Interviewer: The target is a corrinoid adenosyltransferase from Candidatus Venteria ishoeyi, an enzyme of vitamin B12 metabolism. Its sequence is: MKNLIYTRRGDQGETGLAGGIRIGKDKLRIEVLGDIDELNASLGLLLSETVPEPVATQLRHTQSLLFEMGAELSMPTQAARIQTADTQALETAIDHMQAKLTPLTRFILPAGNRSMALCHLCRTICRRCERHLVALGQHTTGENNEQAEINPDSLCFLNRLSDFLFVAARFTGYQQQQGEHYWQSRTN
The binder is a 65-residue minibinder, and its starting sequence is: METEAERLFREARRRLERFVSRQIARIDARGDTPASRRRKARYREYFPYRTKRILLDLLLFFLNN

Predicted complex (target, then binder):
Amino acid sequence: MKNLIYTRRGDQGETGLAGGIRIGKDKLRIEVLGDIDELNASLGLLLSETVPEPVATQLRHTQSLLFEMGAELSMPTQAARIQTADTQALETAIDHMQAKLTPLTRFILPAGNRSMALCHLCRTICRRCERHLVALGQHTTGENNEQAEINPDSLCFLNRLSDFLFVAARFTGYQQQQGEHYWQSRTN
Amino acid sequence: METEAERLFREARRRLERFVSRQIARIDARGDTPASRRRKARYREYFPYRTKRILLDLLLFFLNN
């Protein structure tokens, strides 16, 4: 049987999601799904560089969890997939890395070698995902002004993941003997 | 007097409060179970996490005035 990668006509203005849920003109949900996909791809790019094993281990696990988050958003009537323990694992990884780092007293630039810069790029993409997931929860859709309940564990996970990526950039630099790039304000 | 940054933070915090309150109300409407209580607790925990992020964003925005 031929596998059709594309169709020439799909102009009804509706798209289907797994589980048969009609989403009509719910563009925010589609945008969040795309943001999660982009975040996951950016983690894949970061993983193609040299990063410390504790960072790589958590990033691989995170890629699987981002697939679960996408499935959860595609099938909002099913049981939640992201759990409190997923955020706790990020917190544990952050704590282990931070124990090796000097506390910051100044702002740093999102810079460094390729691995460090990619951590920061992934961090900003992750923050966009969180903003858009919140916006989806704030948006009223459907005839009865019903809103999809947003899994709070997914919100917490994305929030902590951006913290993890910030610390991972610093820890990667520490392990690779790179310095911090402190921001110098133009005013005294 | 309130600075522009303080005003923007207060507005963003109020929007976040409304979001969390509406999500908790939806959970309440489905009944009181151990699972629903855990979900509400997670939303209450998320509020300060997101508030801290909003504050950091605003500080970076206004440091370049």
How does that starting design sit?

Designer: Two of its three helices do most of the work. On helix 1, F19 packs on the target's V134, G137, Q138 and L155, while R30 forms a salt bridge with the target's E149. On helix 2, R39 also pairs with E149, R42 with D153, R50 with E130, and D57 with R127. Y43 and Y46 lie among them, against P152, L155 and neighbouring target residues. Every structure here, and every verdict on binding, is a computer's prediction and not a measurement.

Interviewer: Start with R39->I/R53->T, both on helix 2. Does this variant weaken or strengthen the predicted association of the binder with the target?

Designer: Weakens it, so the starting design remains the baseline. There, R39 pairs with the target's E149 and packs on P152. R53 forms a salt bridge with D163 and hydrogen bonds to S162 and the backbone of N159, though it sits close to the like-charged R127. The variant's modelled pose is too uncertain to read new contacts from. Neither isoleucine nor threonine can form a salt bridge, which may be the reason, but the two mutations aren't separated.

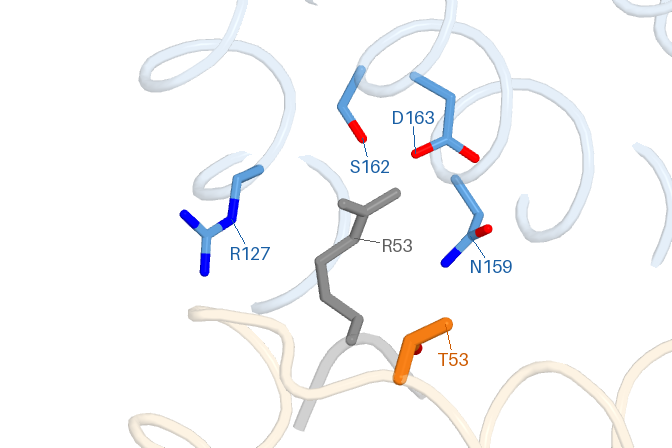
Close-up of R53->T laid onto the baseline's pose, with the old side chain gray, the new one orange, and the target's R127, N159, S162 and D163 blue. The close-ups each come from a single predicted structure, whose polar contacts are dashed; only those that persist from model to model count as bonds in the text.

Interviewer: Now R53->H alone. True or false: with it, the binder is no longer predicted to bind the target as well as the baseline.

Designer: False; it is predicted to bind far better, and it becomes the new baseline. H53 packs on the target's R127 and N159 and hydrogen bonds to N159 and D163. The old arginine reached only the backbone of N159, so the bond to that residue's side chain may be what helps. Elsewhere, R26 gains a hydrogen bond to the target's T140.

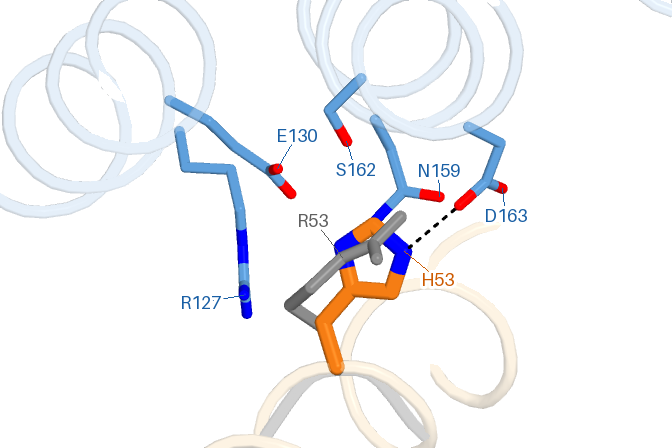
Close-up of R53->H with the target's R127, E130, N159, S162 and D163.

Interviewer: Next, R30->Y/R42->A, one mutation on each main helix. Could they cost the binder some of its predicted grip on the target?

Designer: Yes, the grip is expected to loosen, and the baseline stays. R42 packs on the target's T84, P152 and C156 and forms a salt bridge with D153; A42 keeps only P152. Y30 swaps the salt bridge with E149 for a hydrogen bond to the backbone of N145. Two charge pairs disappear together, a likely reason, though the variant can't say which matters more.

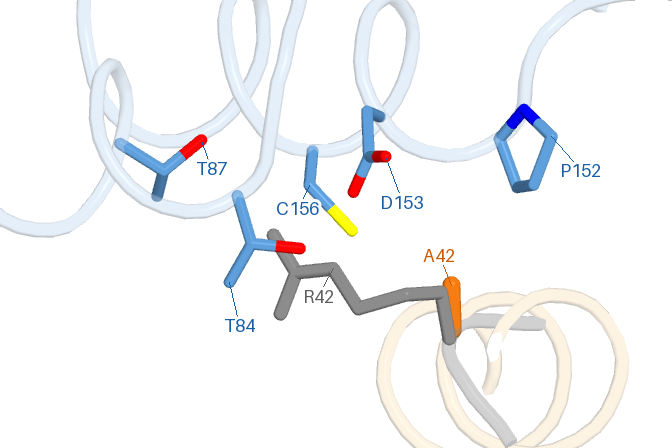
Close-up of R42->A with the target's T84, T87, P152, D153 and C156.

Interviewer: What about R22->Y/Y43->I? Does the variant weaken or strengthen the predicted association?

Designer: Weakens it, by a large margin, so the baseline is unchanged. R22, on helix 1, packs on the target's T141. Y43, mid-helix 2, packs on P152 and L155 and hydrogen bonds to the backbone of I150. The new pose isn't dependable enough to compare contacts. Isoleucine is greasy but has no side-chain group for that hydrogen bond, which may contribute; the R22 mutation may too.

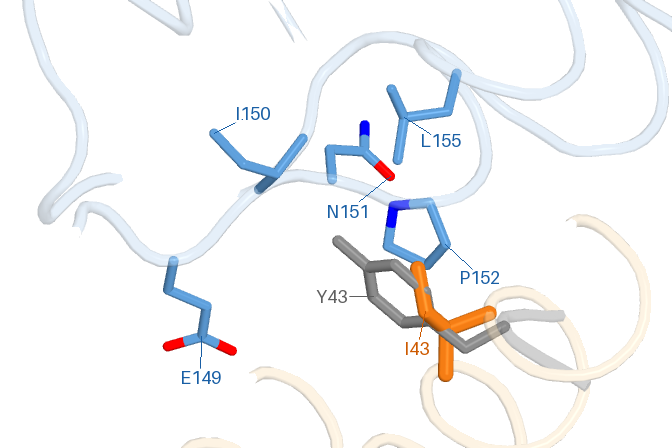
Close-up of Y43->I with the target's E149, I150, N151, P152 and L155.

Interviewer: Then R42->F/Y49->S, both on helix 2. True or false: the binder is no longer predicted to bind as well as the baseline.

Designer: True, it is predicted to bind far less well, and the baseline holds. R42 has its salt bridge with the target's D153, and Y49 packs on C156 and R160. Again the modelled pose is too doubtful to show what replaces them. Phenylalanine has bulk but no charge to offer D153, a plausible part of the loss. Serine's share is unknown.

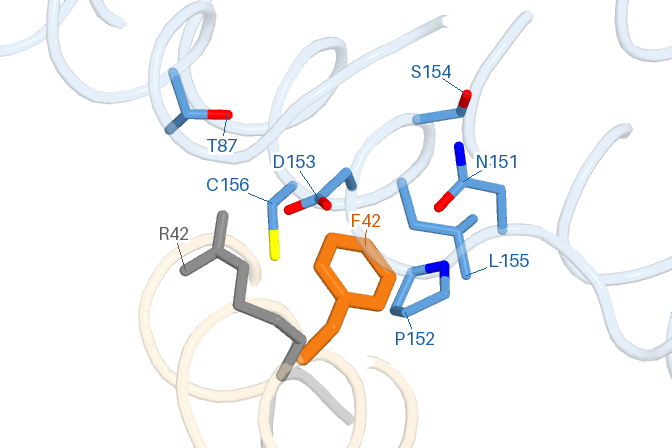
Close-up of R42->F laid onto the baseline's pose, with the target's T87, N151, P152, D153, S154, L155 and C156.

Interviewer: Consider R26->M/Y49->A. Could these mutations cost the binder some of its predicted grip?

Designer: No, the grip is predicted to tighten, and this variant is the new baseline. On helix 1, R26 gives up hydrogen bonds to the target's T140 and the backbone of G137; M26 packs on Q147 and E149 instead. On helix 2, Y49 loses its packing on C156 and R160, but A49's own backbone now hydrogen bonds to N159, and Y46 packs there too. Perhaps the smaller alanine makes room for that. The two mutations came together, so neither gets sole credit.

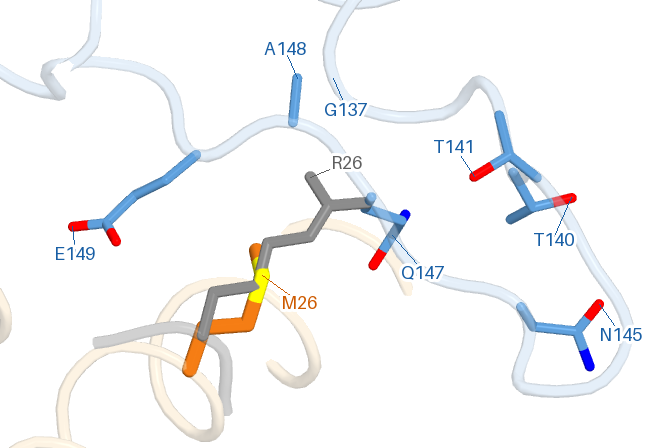
Close-up of R26->M with the target's G137, T140, T141, N145, Q147, A148 and E149.

Interviewer: Y43->D comes by itself. Does it weaken or strengthen the predicted association?

Designer: Weakens it, and severely; the baseline stays. With nothing else changed, the loss belongs to this position. Y43 packs on the target's P152 and L155 and bonds to the backbone of I150. The variant's pose can't be trusted in detail, but a small, charged aspartate is a poor substitute for an aromatic ring against proline and leucine, which probably explains it.

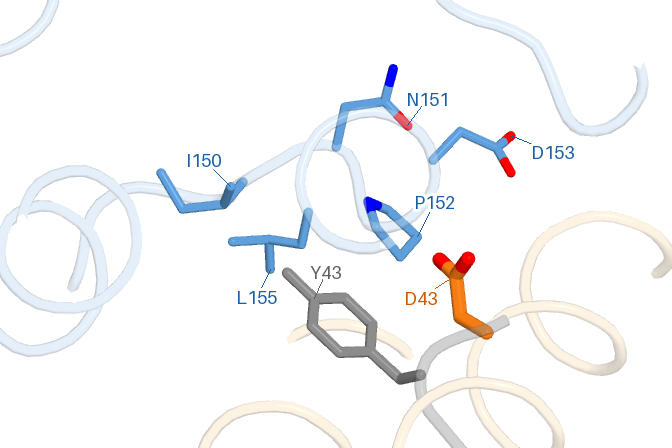
Close-up of Y43->D laid onto the baseline's pose, with the target's I150, N151, P152, D153 and L155.

Interviewer: R50->E/H53->K reverses one charge and changes a neighbour on helix 2. True or false: the binder is no longer predicted to bind as well as the baseline.

Designer: False; it is predicted to bind about as well, so the baseline is kept. R50 pairs with the target's E130. E50 sits near that like charge but pairs with R127 and hydrogen bonds to N159. K53 keeps hydrogen bonding to N159 and adds a salt bridge with D163, despite R127's like charge nearby. The new pairings may offset the clashes.

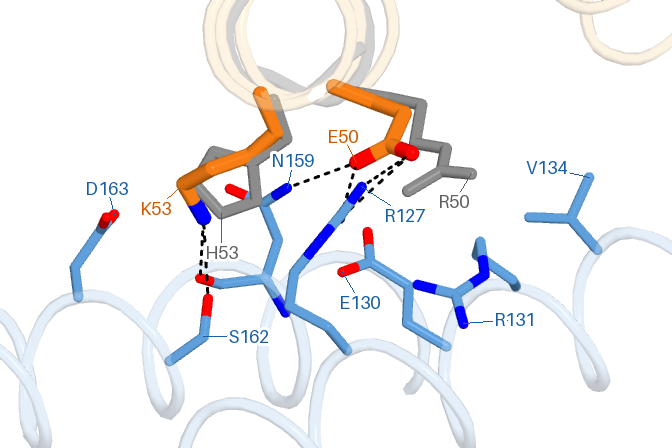
Close-up of R50->E and H53->K with the target's R127, E130, R131, V134, N159, S162 and D163.

Interviewer: F19->L/D57->A touches both helices. Could it cost the binder some of its predicted grip?

Designer: Yes, the grip is expected to loosen greatly, and the baseline stays. F19 packs on the target's V134, G137, Q138 and L155; L19 keeps only G137 and Q138. D57 has a salt bridge with R127, and A57 has no steady contact. Less greasy surface covered and one charge pair lost would both fit, but their shares can't be separated.

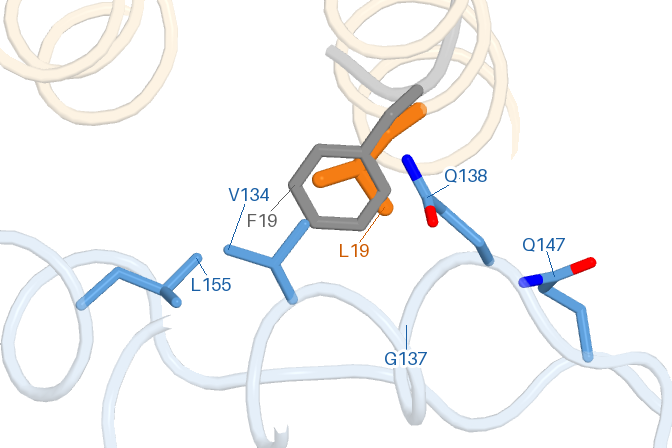
Close-up of F19->L with the target's V134, G137, Q138, Q147 and L155.

Interviewer: Now R22->M/R30->M, both on helix 1. Does the variant weaken or strengthen the predicted association?

Designer: Weakens it; the baseline is retained. M22 moves its packing from the target's Q147 to T141. M30 loses the salt bridge and makes only slight contact with E149. An uncharged side chain can't answer that glutamate's charge, the likelier reason, though M22 may also matter.

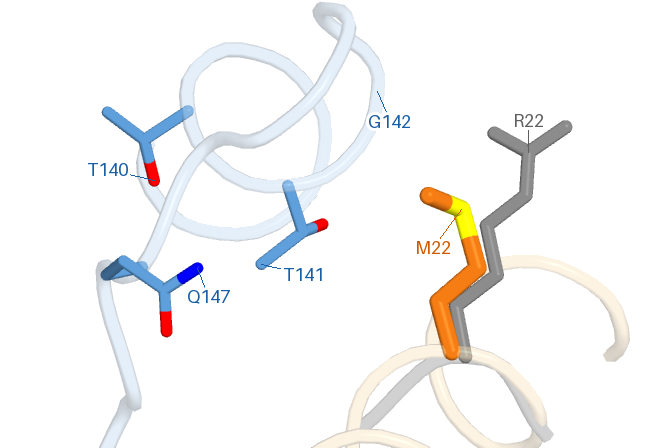
Close-up of R22->M with the target's T140, T141, G142 and Q147.

Interviewer: I27->V/N64->S pairs a helix 1 position with one on helix 3. True or false: the binder is no longer predicted to bind as well as the baseline.

Designer: False; it is predicted to bind better, and it becomes the new baseline. The contacts don't explain why. Residue 27 makes only slight contact with the target's E149 before and after, and residue 64 has no steady contact either way. Y43 even loses its packing on L155.

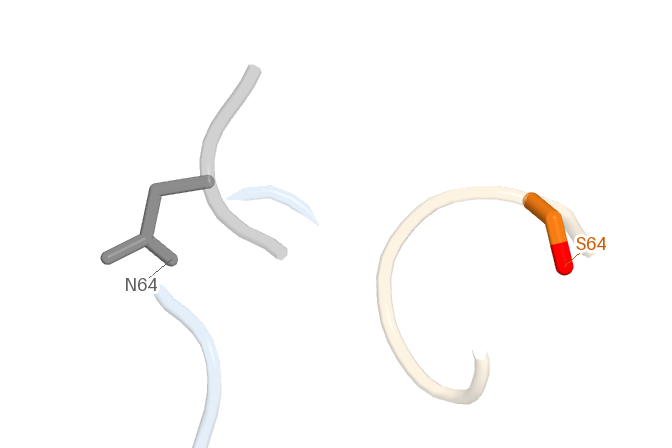
Close-up of N64->S with the old binder laid onto the new pose and no target residue near enough to be drawn.

Interviewer: R15->Q/R42->N replaces two arginines with shorter amides. Could that cost the binder some of its predicted grip?

Designer: Yes, the grip is predicted to loosen, so the baseline stands. N42 still hydrogen bonds to the target's T84 and D153 and packs on P152, but the salt bridge with D153 and the packing on C156 are gone. On helix 1, R15's hydrogen bond to Q138 fades to a slight touch. Lost charge and length at 42 may be the reason, with Q15 a possible contributor.

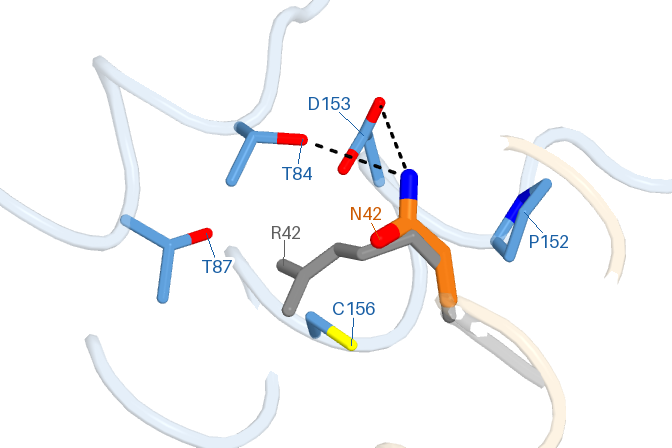
Close-up of R42->N with the target's T84, T87, P152, D153 and C156.

Interviewer: What of R39->K/H53->K, two lysines on helix 2? Does the variant weaken or strengthen the predicted association?

Designer: Does neither, so the baseline remains. K39 keeps both the salt bridge with the target's E149 and the packing on P152, as expected when positive charge is preserved. K53 still hydrogen bonds to N159 and gains a salt bridge with D163, while lying near the like-charged R160.

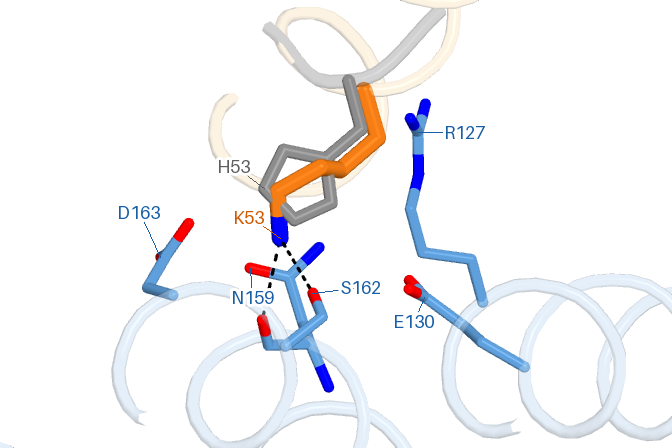
Close-up of H53->K with the target's R127, E130, N159, S162 and D163.

Interviewer: H53->Y is a single mutation. True or false: the binder is no longer predicted to bind as well as the baseline.

Designer: True, it is predicted to bind less well, and the baseline is kept. Y53 packs on the target's R127 and S162 and hydrogen bonds to D163, but loses both its packing on N159 and its hydrogen bond there. That lost bond may be the cost; histidine and lysine both make it.

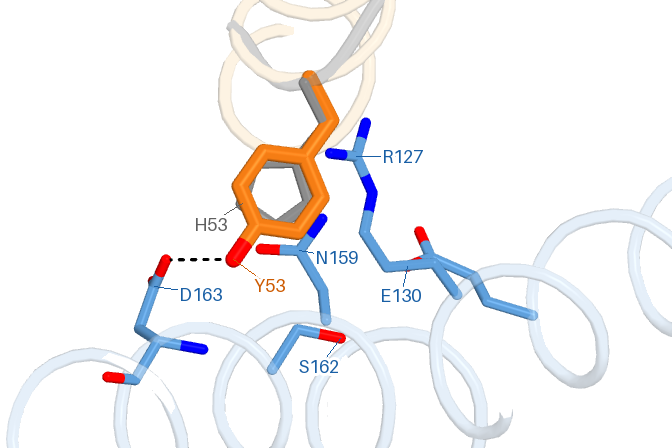
Close-up of H53->Y with the target's R127, E130, N159, S162 and D163.

Interviewer: And R22->H/R50->K? Could these cost the binder some of its predicted grip?

Designer: No, the grip is expected to stay about as before, and the baseline isn't replaced. H22 packs on the target's Q147, as R22 did. K50 keeps the salt bridge with E130, probably because the charge is unchanged, though it sits near R127. A49's backbone bond to N159 is lost without a clear predicted penalty.

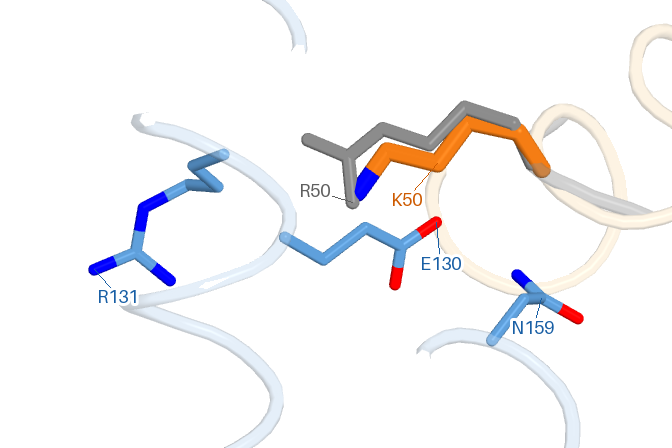
Close-up of R50->K with the target's E130, R131 and N159.

Interviewer: Which design stands as the overall best?

Designer: The one carrying R26->M, I27->V, Y49->A, R53->H and N64->S, predicted to bind far better than the start. Its sequence is: METEAERLFREARRRLERFVSRQIAMVDARGDTPASRRRKARYREYFPARTKHILLDLLLFFLSN

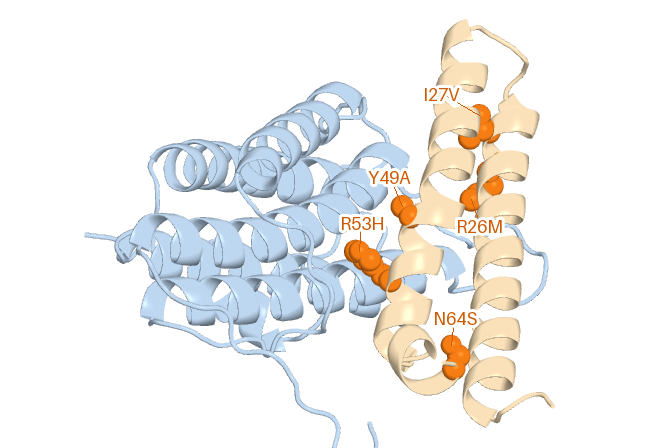
The whole complex, with the target pale blue, the binder pale orange, and the side chains that differ from the start shown as orange spheres.

Interviewer: So what does this target want from a binder?

Designer: The predictions favor an aromatic, hydrogen-bonding tyrosine at 43, where aspartate alone is very costly. At 53 they favor histidine, with lysine about as good in combination; tyrosine and the original arginine do less well. Position 42 seems to want arginine for D153, since alanine, phenylalanine and asparagine all accompany losses, though always beside another mutation. Positive charge facing E149 also looks useful: lysine is tolerated at 39, while both variants that remove the charge at 30 do worse, again in company. Keeping F19 and D57 is prudent, as they were only changed together. Position 50 is more forgiving, accepting lysine or even glutamate in the pairs tried. At 26 and 49, methionine and alanine work as a pair. The things to avoid are stripping charge from the arginines that face E149 and D153, and putting a charge where Y43 packs.